# Substitution by substitution: a nanobody against a Streptomyces ATPase domain protein

The target was a histidine kinase/HSP90-like ATPase domain-containing protein from Streptomyces.

Target sequence: MLLVVSELVTNVLRHAAHSPVTDVGITVATGQLVVSVADAEPRLPELTDDRMGAGLRMVAELAAGYDGDLSAEPAVDHDGKVVLVRFQIPS

Starting nanobody, numbered sequentially rather than by an antibody scheme: QVQLQESGGGLVQAGGSLRLSCAASGNSFSFDSMGWYRQAPGKEREFVAGIRYGRIRYADSVKGRFTISRDNAKNTVYLQMNSLKPEDTAVYYCAARSFTEFETYWGQGTQVTVSS

A model of the two together, with the target as the first chain:
Amino acid sequence: MLLVVSELVTNVLRHAAHSPVTDVGITVATGQLVVSVADAEPRLPELTDDRMGAGLRMVAELAAGYDGDLSAEPAVDHDGKVVLVRFQIPS
Amino acid sequence: QVQLQESGGGLVQAGGSLRLSCAASGNSFSFDSMGWYRQAPGKEREFVAGIRYGRIRYADSVKGRFTISRDNAKNTVYLQMNSLKPEDTAVYYCAARSFTEFETYWGQGTQVTVSS
Repeated sequence: MLLVVSELVTNVLRHAAHSPVTDVGITVATGQLVVSVADAEPRLPELTDDRMGAGLRMVAELAAGYDGDLSAEPAVDHDGKVVLVRFQIPS
Repeated sequence: QVQLQESGGGLVQAGGSLRLSCAASGNSFSFDSMGWYRQAPGKEREFVAGIRYGRIRYADSVKGRFTISRDNAKNTVYLQMNSLKPEDTAVYYCAARSFTEFETYWGQGTQVTVSS
């Protein structure tokens, strides 16, 4: 189940990237699933409901249902950004 | 708590050199990425240099003049800045990321001023 959700979210984030994707991360740790997609565009996307594309909005709503979120931040190791989706996973 | 602390900033004449350091402290884990950003007055923060597992990236404006390096045993990243120009004047910020901890950490910044 987590693999299917991770794959679907990854595909949505990959299609929403502003430039070629440089890295994809999927991490499961105590109580949390994190999916991340990095690209070479340093400008951060507008993530408010009225400025968000339909795919990202669907992912944000899904994450919110699991007490999680959708966010974006500057990349650390290159000139670009990372878009992240977090899900809290009930025990 | 993980904390990043930059040091090594200061005033230097054009053509001079500075070496910045950024040490991580607290209950820290191995970071997969560390890097440097800078912000000049009235400008947006911009990428300077980054390192991930030995892969190194530089902004075009600093390539050939700046060198990033890392001491994994000390969770410390360095930025050697040579042939400094007035355009390099900025507050320099250290950043570190661990995907296993789902967190990106930023330092407080250190001022670098290059006089002509």

Every structure and outcome here was computed, and none was measured.

## 1. Positions 101 and 102

The first design changed the binder's glutamate 101 and phenylalanine 102, both in CDR3, to leucine. Glu101 had no lasting contact, while Phe102 lay against the target's Thr27, Ala29 and Val34 and made a backbone hydrogen bond to Arg86. Under these substitutions, predicted binding was better, and the design became the template for further changes.

Leu101 took over the bond to target Arg86 and rested on Ala29 and Gln32, while Leu102 covered Gly25, Thr27 and Val34. The binder's Thr100 gained a backbone hydrogen bond to target Thr27, and its Arg97 traded a salt bridge with target Glu73 for a hydrogen bond to Ser36. Two leucines may have suited this largely uncharged strand surface, though neither was tested alone.

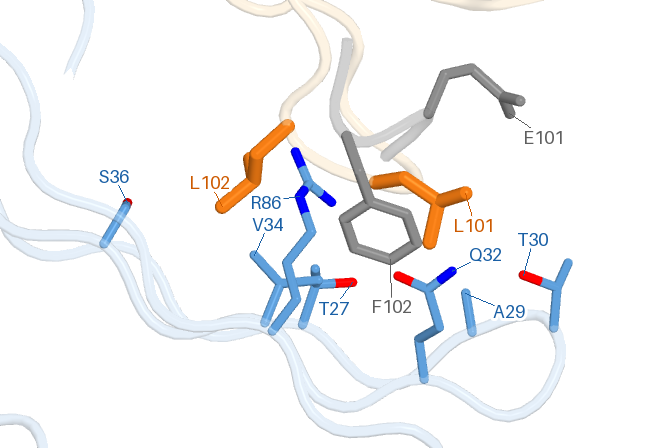
Glutamate 101 and phenylalanine 102 to leucine, with old side chains gray, new ones orange, and target residues including Thr27, Ala29, Gln32 and Arg86 blue. Each close-up shows one of several predicted models, with close polar atoms joined by dashes; the description keeps to bonds found in a majority of the models.

## 2. Positions 52 and 102

Next came arginine 52 to threonine in CDR2, with leucine 102 to isoleucine. Arg52 had formed a salt bridge with target Asp23 and touched Asp77, and Leu102 had covered the patch around target Thr27. With these changes made, predicted binding went down.

Thr52 hydrogen-bonded to target Asp77, but the Asp23 bridge was gone, and Ile102 kept only Val34 from the old patch. Either loss could have outweighed the design's new bonds.

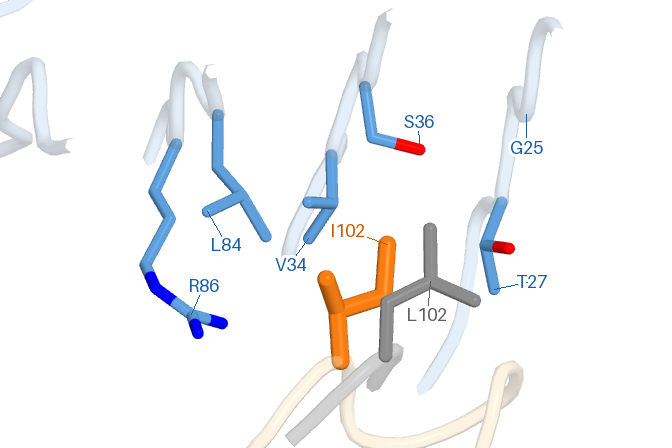
Leucine 102 to isoleucine, beside target Gly25, Thr27, Val34 and Arg86.

## 3. Positions 50 and 52

This design combined glycine 50 to leucine with arginine 52 to tryptophan. Gly50 had only grazed target Val76 and Asp77, while Arg52 had paired with Asp23. The complex was predicted to form far less readily.

No reliable binding arrangement emerged. Crowding and the lost positive charge were both plausible causes.

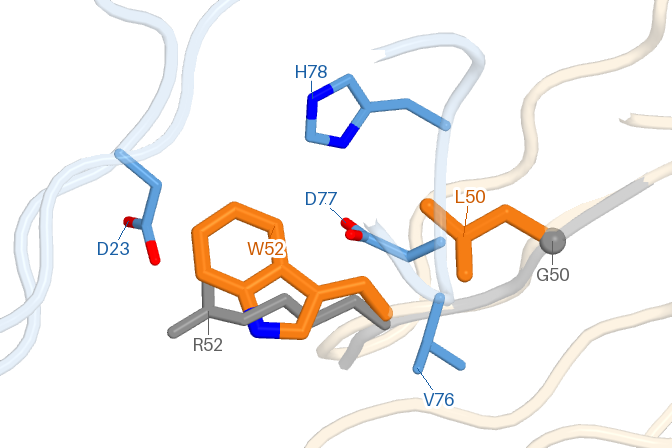
Glycine 50 to leucine and arginine 52 to tryptophan, laid onto the template's pose near target Asp23, Val76 and Asp77.

## 4. Position 104

Threonine 104 to isoleucine altered a CDR3 residue that had hydrogen-bonded to target Glu73 and touched Val76. Under this substitution, modelled binding was better, and the design became the template.

Ile104 lay against target Glu73, Pro74 and Val76. The binder's Arg97 regained its Glu73 salt bridge and bonded to the Pro74 backbone instead of Ser36, although Leu102 lost some packing. A larger nonpolar side chain probably suited the proline and valine, and may have freed Glu73 for the arginine.

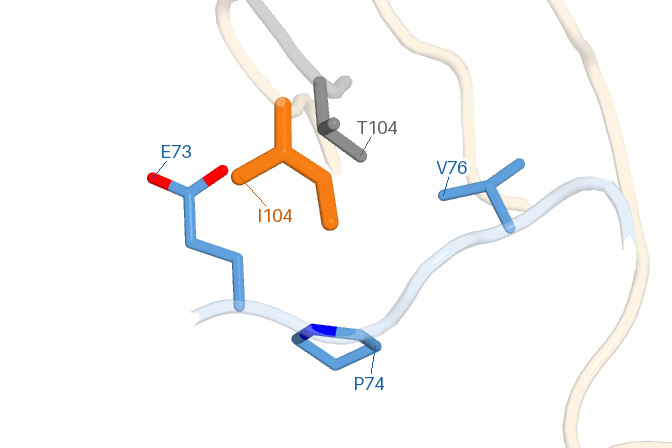
Threonine 104 to isoleucine, with target Glu73, Pro74 and Val76.

## 5. Positions 35 and 52

Glycine 35 to alanine in CDR1 accompanied arginine 52 to glutamine. Gly35 had brushed target Val76, and Arg52 had bridged to Asp23. With both changes made, computed binding fell sharply.

The binder could not be placed with confidence. Glutamine cannot supply a salt bridge, and even a methyl group at position 35 may have lacked room.

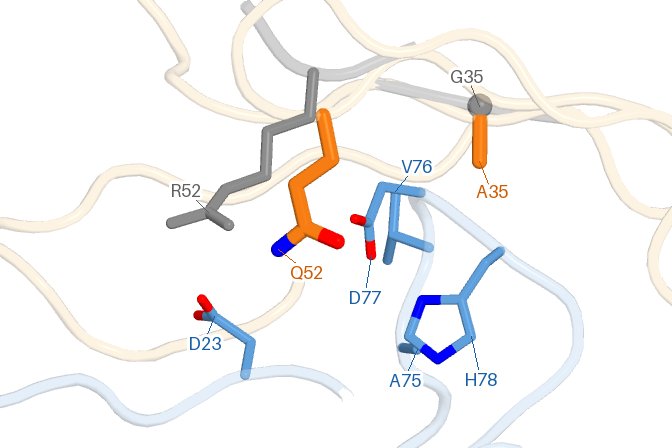
Glycine 35 to alanine and arginine 52 to glutamine, overlaid on the template's pose by target Asp23, Val76 and Asp77.

## 6. Position 103

Glutamate 103 to lysine reversed a CDR3 charge that had been in only marginal contact with target Arg86. The complex was expected to form much less readily.

Lys103 was just as peripheral, but the binder's Arg97 lost its bonds to target Glu73 and Pro74, and its Ser33 left target Asp77. A positive charge near Arg86 may have been repelled, shifting the loop.

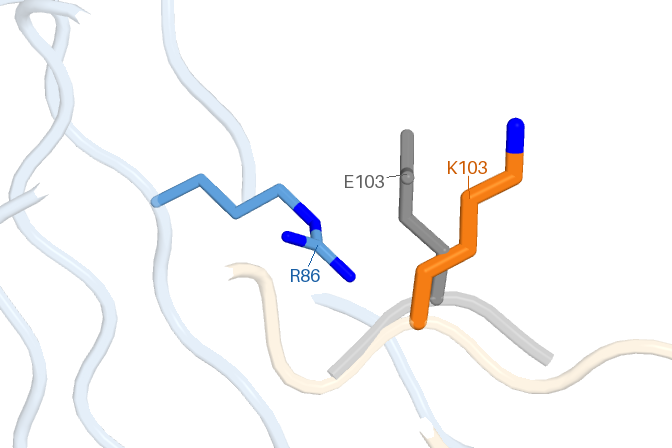
Glutamate 103 to lysine, near target Arg86.

## 7. Positions 33, 50, 96 and 97

The substitutions were serine 33 to threonine, glycine 50 to asparagine, alanine 96 to glycine and arginine 97 to lysine. Ser33 had touched target Asp77, Gly50 and Ala96 had skimmed Val76, and Arg97 had held Glu73 and Pro74. Under this set, predicted binding was far worse.

With no dependable model of the complex, the cause stayed open. Lysine keeps arginine's charge but may not have reproduced its hydrogen bonding.

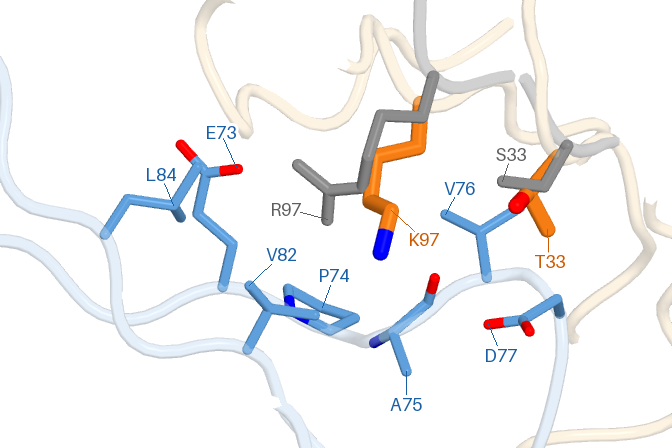
Arginine 97 to lysine and serine 33 to threonine, placed on the template's pose near target Glu73, Pro74 and Asp77.

## 8. Positions 35 and 102

Glycine 35 to methionine was paired with leucine 102 to tyrosine. Gly35 had sat at the edge of target Val76, while Leu102 had touched Thr27 and made a backbone hydrogen bond to Arg86. With these changes, predicted binding dropped steeply.

No convincing pose was found. Both substitutions added bulk, so either could have overfilled its space.

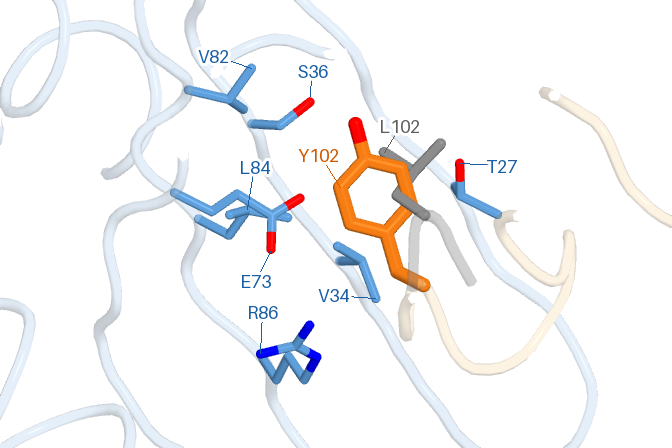
Leucine 102 to tyrosine, among target Thr27, Val34, Leu84 and Arg86.

## 9. Position 57

Arginine 57 to alanine shortened a CDR2 side chain that had leaned on target His78. The complex was predicted to form about as readily, and the template kept its arginine.

Ala57 still reached His78, suggesting that this contact needed neither length nor charge.

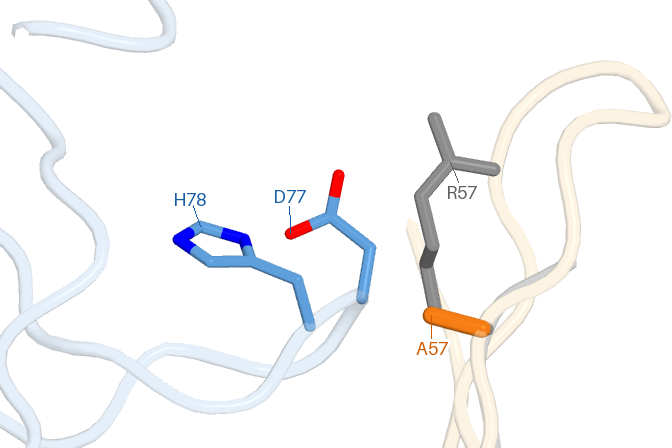
Arginine 57 to alanine, beside target Asp77 and His78.

## 10. Positions 101 and 103

This design joined leucine 101 to glutamate with glutamate 103 to lysine. Leu101 had rested on target Ala29 and Gln32 and bonded to Arg86, which Glu103 had only grazed. Under the pair, computed binding was far worse.

Glu101 lost both the packing and the bond, and Lys103 had no stable contact. The lysine had been very costly alone, so the glutamate's share was uncertain.

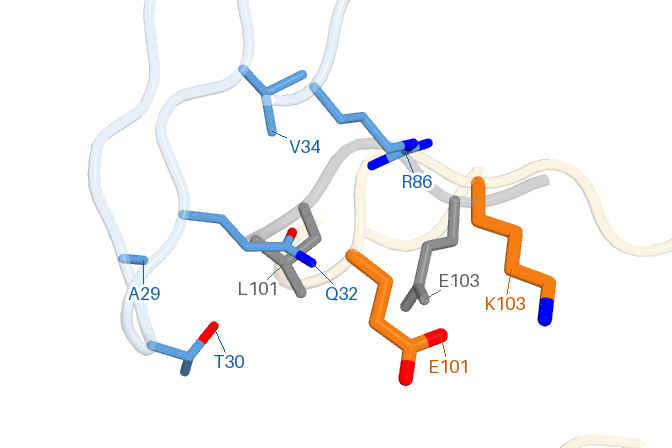
Leucine 101 to glutamate and glutamate 103 to lysine, with target Ala29, Gln32 and Arg86.

## 11. Position 56

Isoleucine 56 to threonine changed a CDR2 residue with no consistent target contact. With this change made, predicted binding stayed roughly put, and the template was retained.

Thr56 also stayed clear of the target, which probably explained the indifference.

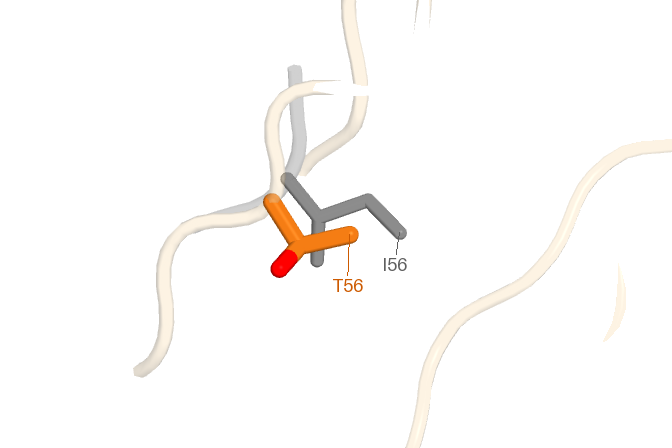
Isoleucine 56 to threonine, with no target residue close enough to draw.

## 12. Positions 33, 52, 96 and 102

Here serine 33 went to threonine, arginine 52 to valine, alanine 96 to leucine and leucine 102 to tyrosine. Their target partners had included Asp77, Asp23, Val76 (faintly) and Thr27, respectively. The modelled complex formed far less readily.

There was no trustworthy pose to inspect. Losing the Asp23 salt bridge or adding bulk could have contributed, but no substitution could be singled out.

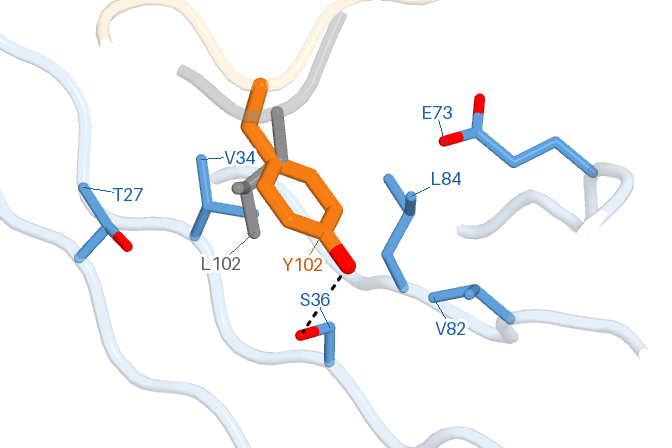
Leucine 102 to tyrosine, near target Thr27, Val34 and Leu84.

## 13. Position 101

Leucine 101 to isoleucine moved the branch point of the side chain lying on target Ala29 and Gln32. Under this substitution, predicted binding was worse.

Ile101 kept target Ala29 and the backbone bond to Arg86 but lost Gln32. The two side chains are equally large and both nonpolar, so shape appeared to matter.

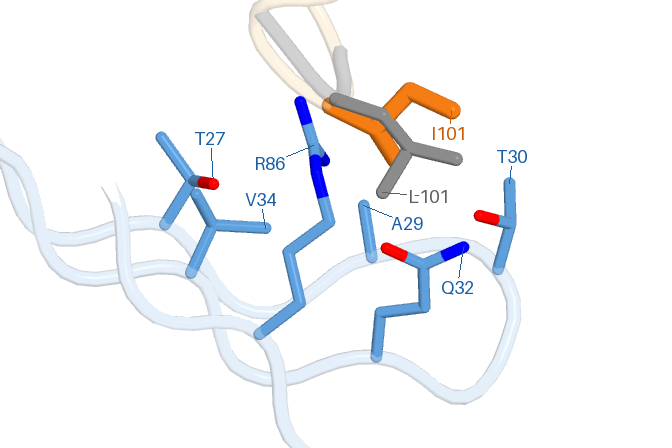
Leucine 101 to isoleucine, beside target Ala29, Gln32 and Arg86.

## 14. Positions 33, 54, 99 and 100

This design took serine 33 to arginine, glycine 54 to valine, phenylalanine 99 to serine and threonine 100 to valine. Ser33 had touched target Asp77, and Gly54 had no regular partner. Phe99 had brushed target Thr27, to which Thr100 had made a backbone hydrogen bond. With all four made, predicted binding went up, and this became the template.

Arg33 lay against both Val76 and Asp77 of the target. Val54 and Ser99 made no lasting contact, Val100 only skimmed the surface, and Leu102 left target Thr27. A long, positive side chain beside an acidic loop was a plausible source of the gain, but it was never tested alone.

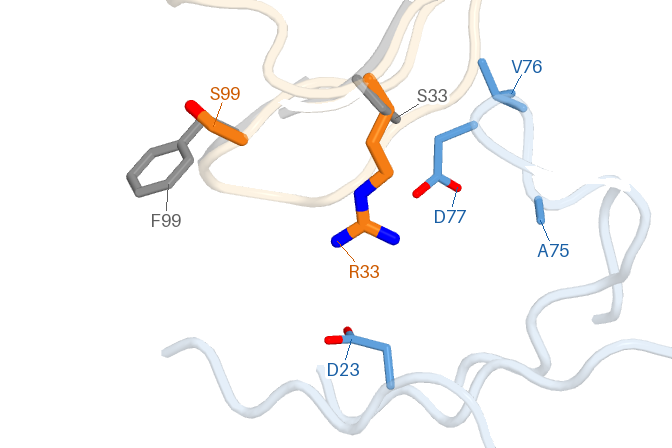
Serine 33 to arginine and phenylalanine 99 to serine, with target Asp23, Val76 and Asp77.

## 15. Positions 50 and 101

Glycine 50 to alanine came with leucine 101 to aspartate. Gly50 had grazed target Val76 and Asp77, and Leu101 had covered Ala29 and Gln32. The complex was predicted to form less readily.

Asp101 kept only the backbone bond to target Arg86. Ala50 touched target Asp77, which gained a salt bridge with the binder's Arg52 but lost contact with its Phe47. The missing leucine packing was a likely cost, though this rearrangement may also have counted.

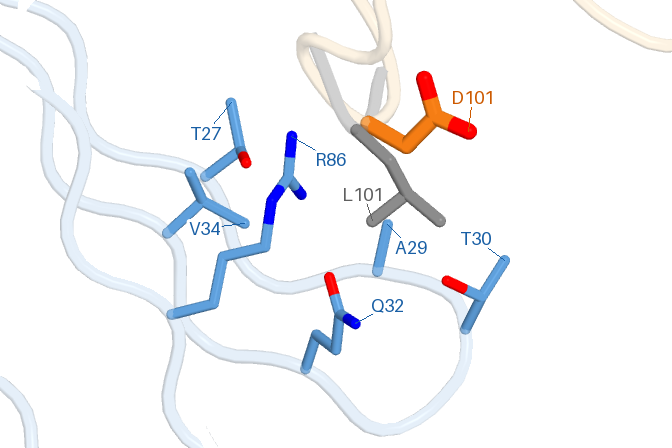
Leucine 101 to aspartate, near target Ala29, Gln32 and Arg86.

## 16. Positions 33, 51, 55 and 57

The changes were arginine 33 to tyrosine, isoleucine 51 to methionine, arginine 55 to histidine and arginine 57 to serine. Arg33 had met target Val76 and Asp77, and Arg57 had met His78, while the other two had little or no contact. Under these substitutions, expected binding was far worse.

The binder's placement was uncertain. Removing three arginines may have weakened its attraction to the acidic site.

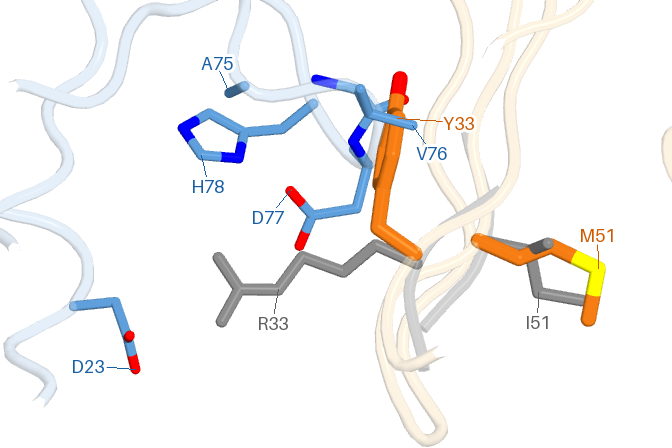
Arginine 33 to tyrosine and isoleucine 51 to methionine, laid onto the template's pose by target Val76, Asp77 and His78.

## 17. Positions 50 and 97

Glycine 50 to asparagine was combined with arginine 97 to tyrosine. Gly50 had just reached target Val76 and Asp77, and Arg97 had bonded to Glu73 and Pro74. With these made, predicted binding went far down.

No credible pose resulted. Tyrosine cannot replace the salt bridge, and asparagine may have crowded the target's loop.

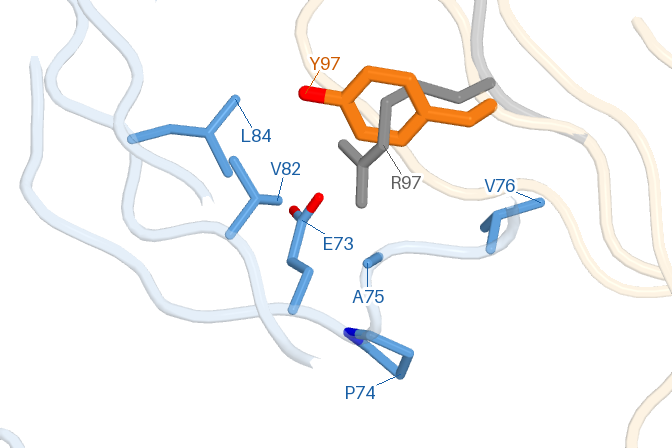
Arginine 97 to tyrosine, overlaid on the template's pose near target Glu73, Pro74 and Val76.

## What this target wants from a binder

Design 14 was the best overall, with far better predicted binding than the start and a confidently modelled interface. It carried Leu101 and Leu102 from design 1, Ile104 from design 4, and its own Arg33, Val54, Ser99 and Val100.

Final sequence: QVQLQESGGGLVQAGGSLRLSCAASGNSFSFDRMGWYRQAPGKEREFVAGIRYVRIRYADSVKGRFTISRDNAKNTVYLQMNSLKPEDTAVYYCAARSSVLLEIYWGQGTQVTVSS

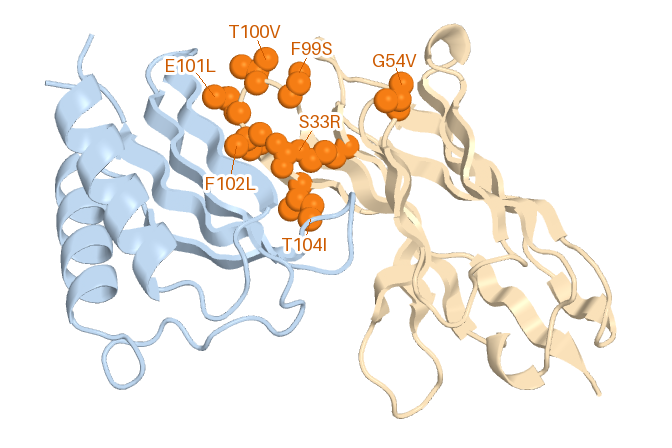
The whole final complex, with the target pale blue, the binder pale orange, and side chains that differ from the start as orange spheres.

The predictions favored arginines facing the target's acidic residues: Arg52 bridging to Asp23, Arg97 bridging to Glu73, and Arg33 lying against Asp77. They also favored aliphatic side chains in CDR3, with Leu101 on target Ala29 and Gln32, Leu102 on Leu84, and Ile104 on Pro74 and Val76. Both leucines made backbone hydrogen bonds to target Arg86. The binder's framework aromatics Tyr37, Phe47 and Trp106 lined the target's Pro74 to Asp79 stretch, but were never varied.

Binder positions 56 and 57 each tolerated a smaller residue. The clearest things to avoid were lysine at 103 and isoleucine at 101, each unfavorable alone. The predictions also went against designs that replaced Arg52 or Arg97, enlarged Gly35 or Gly50, or put an acid at 101 or tyrosine at 102, although those substitutions always came with others.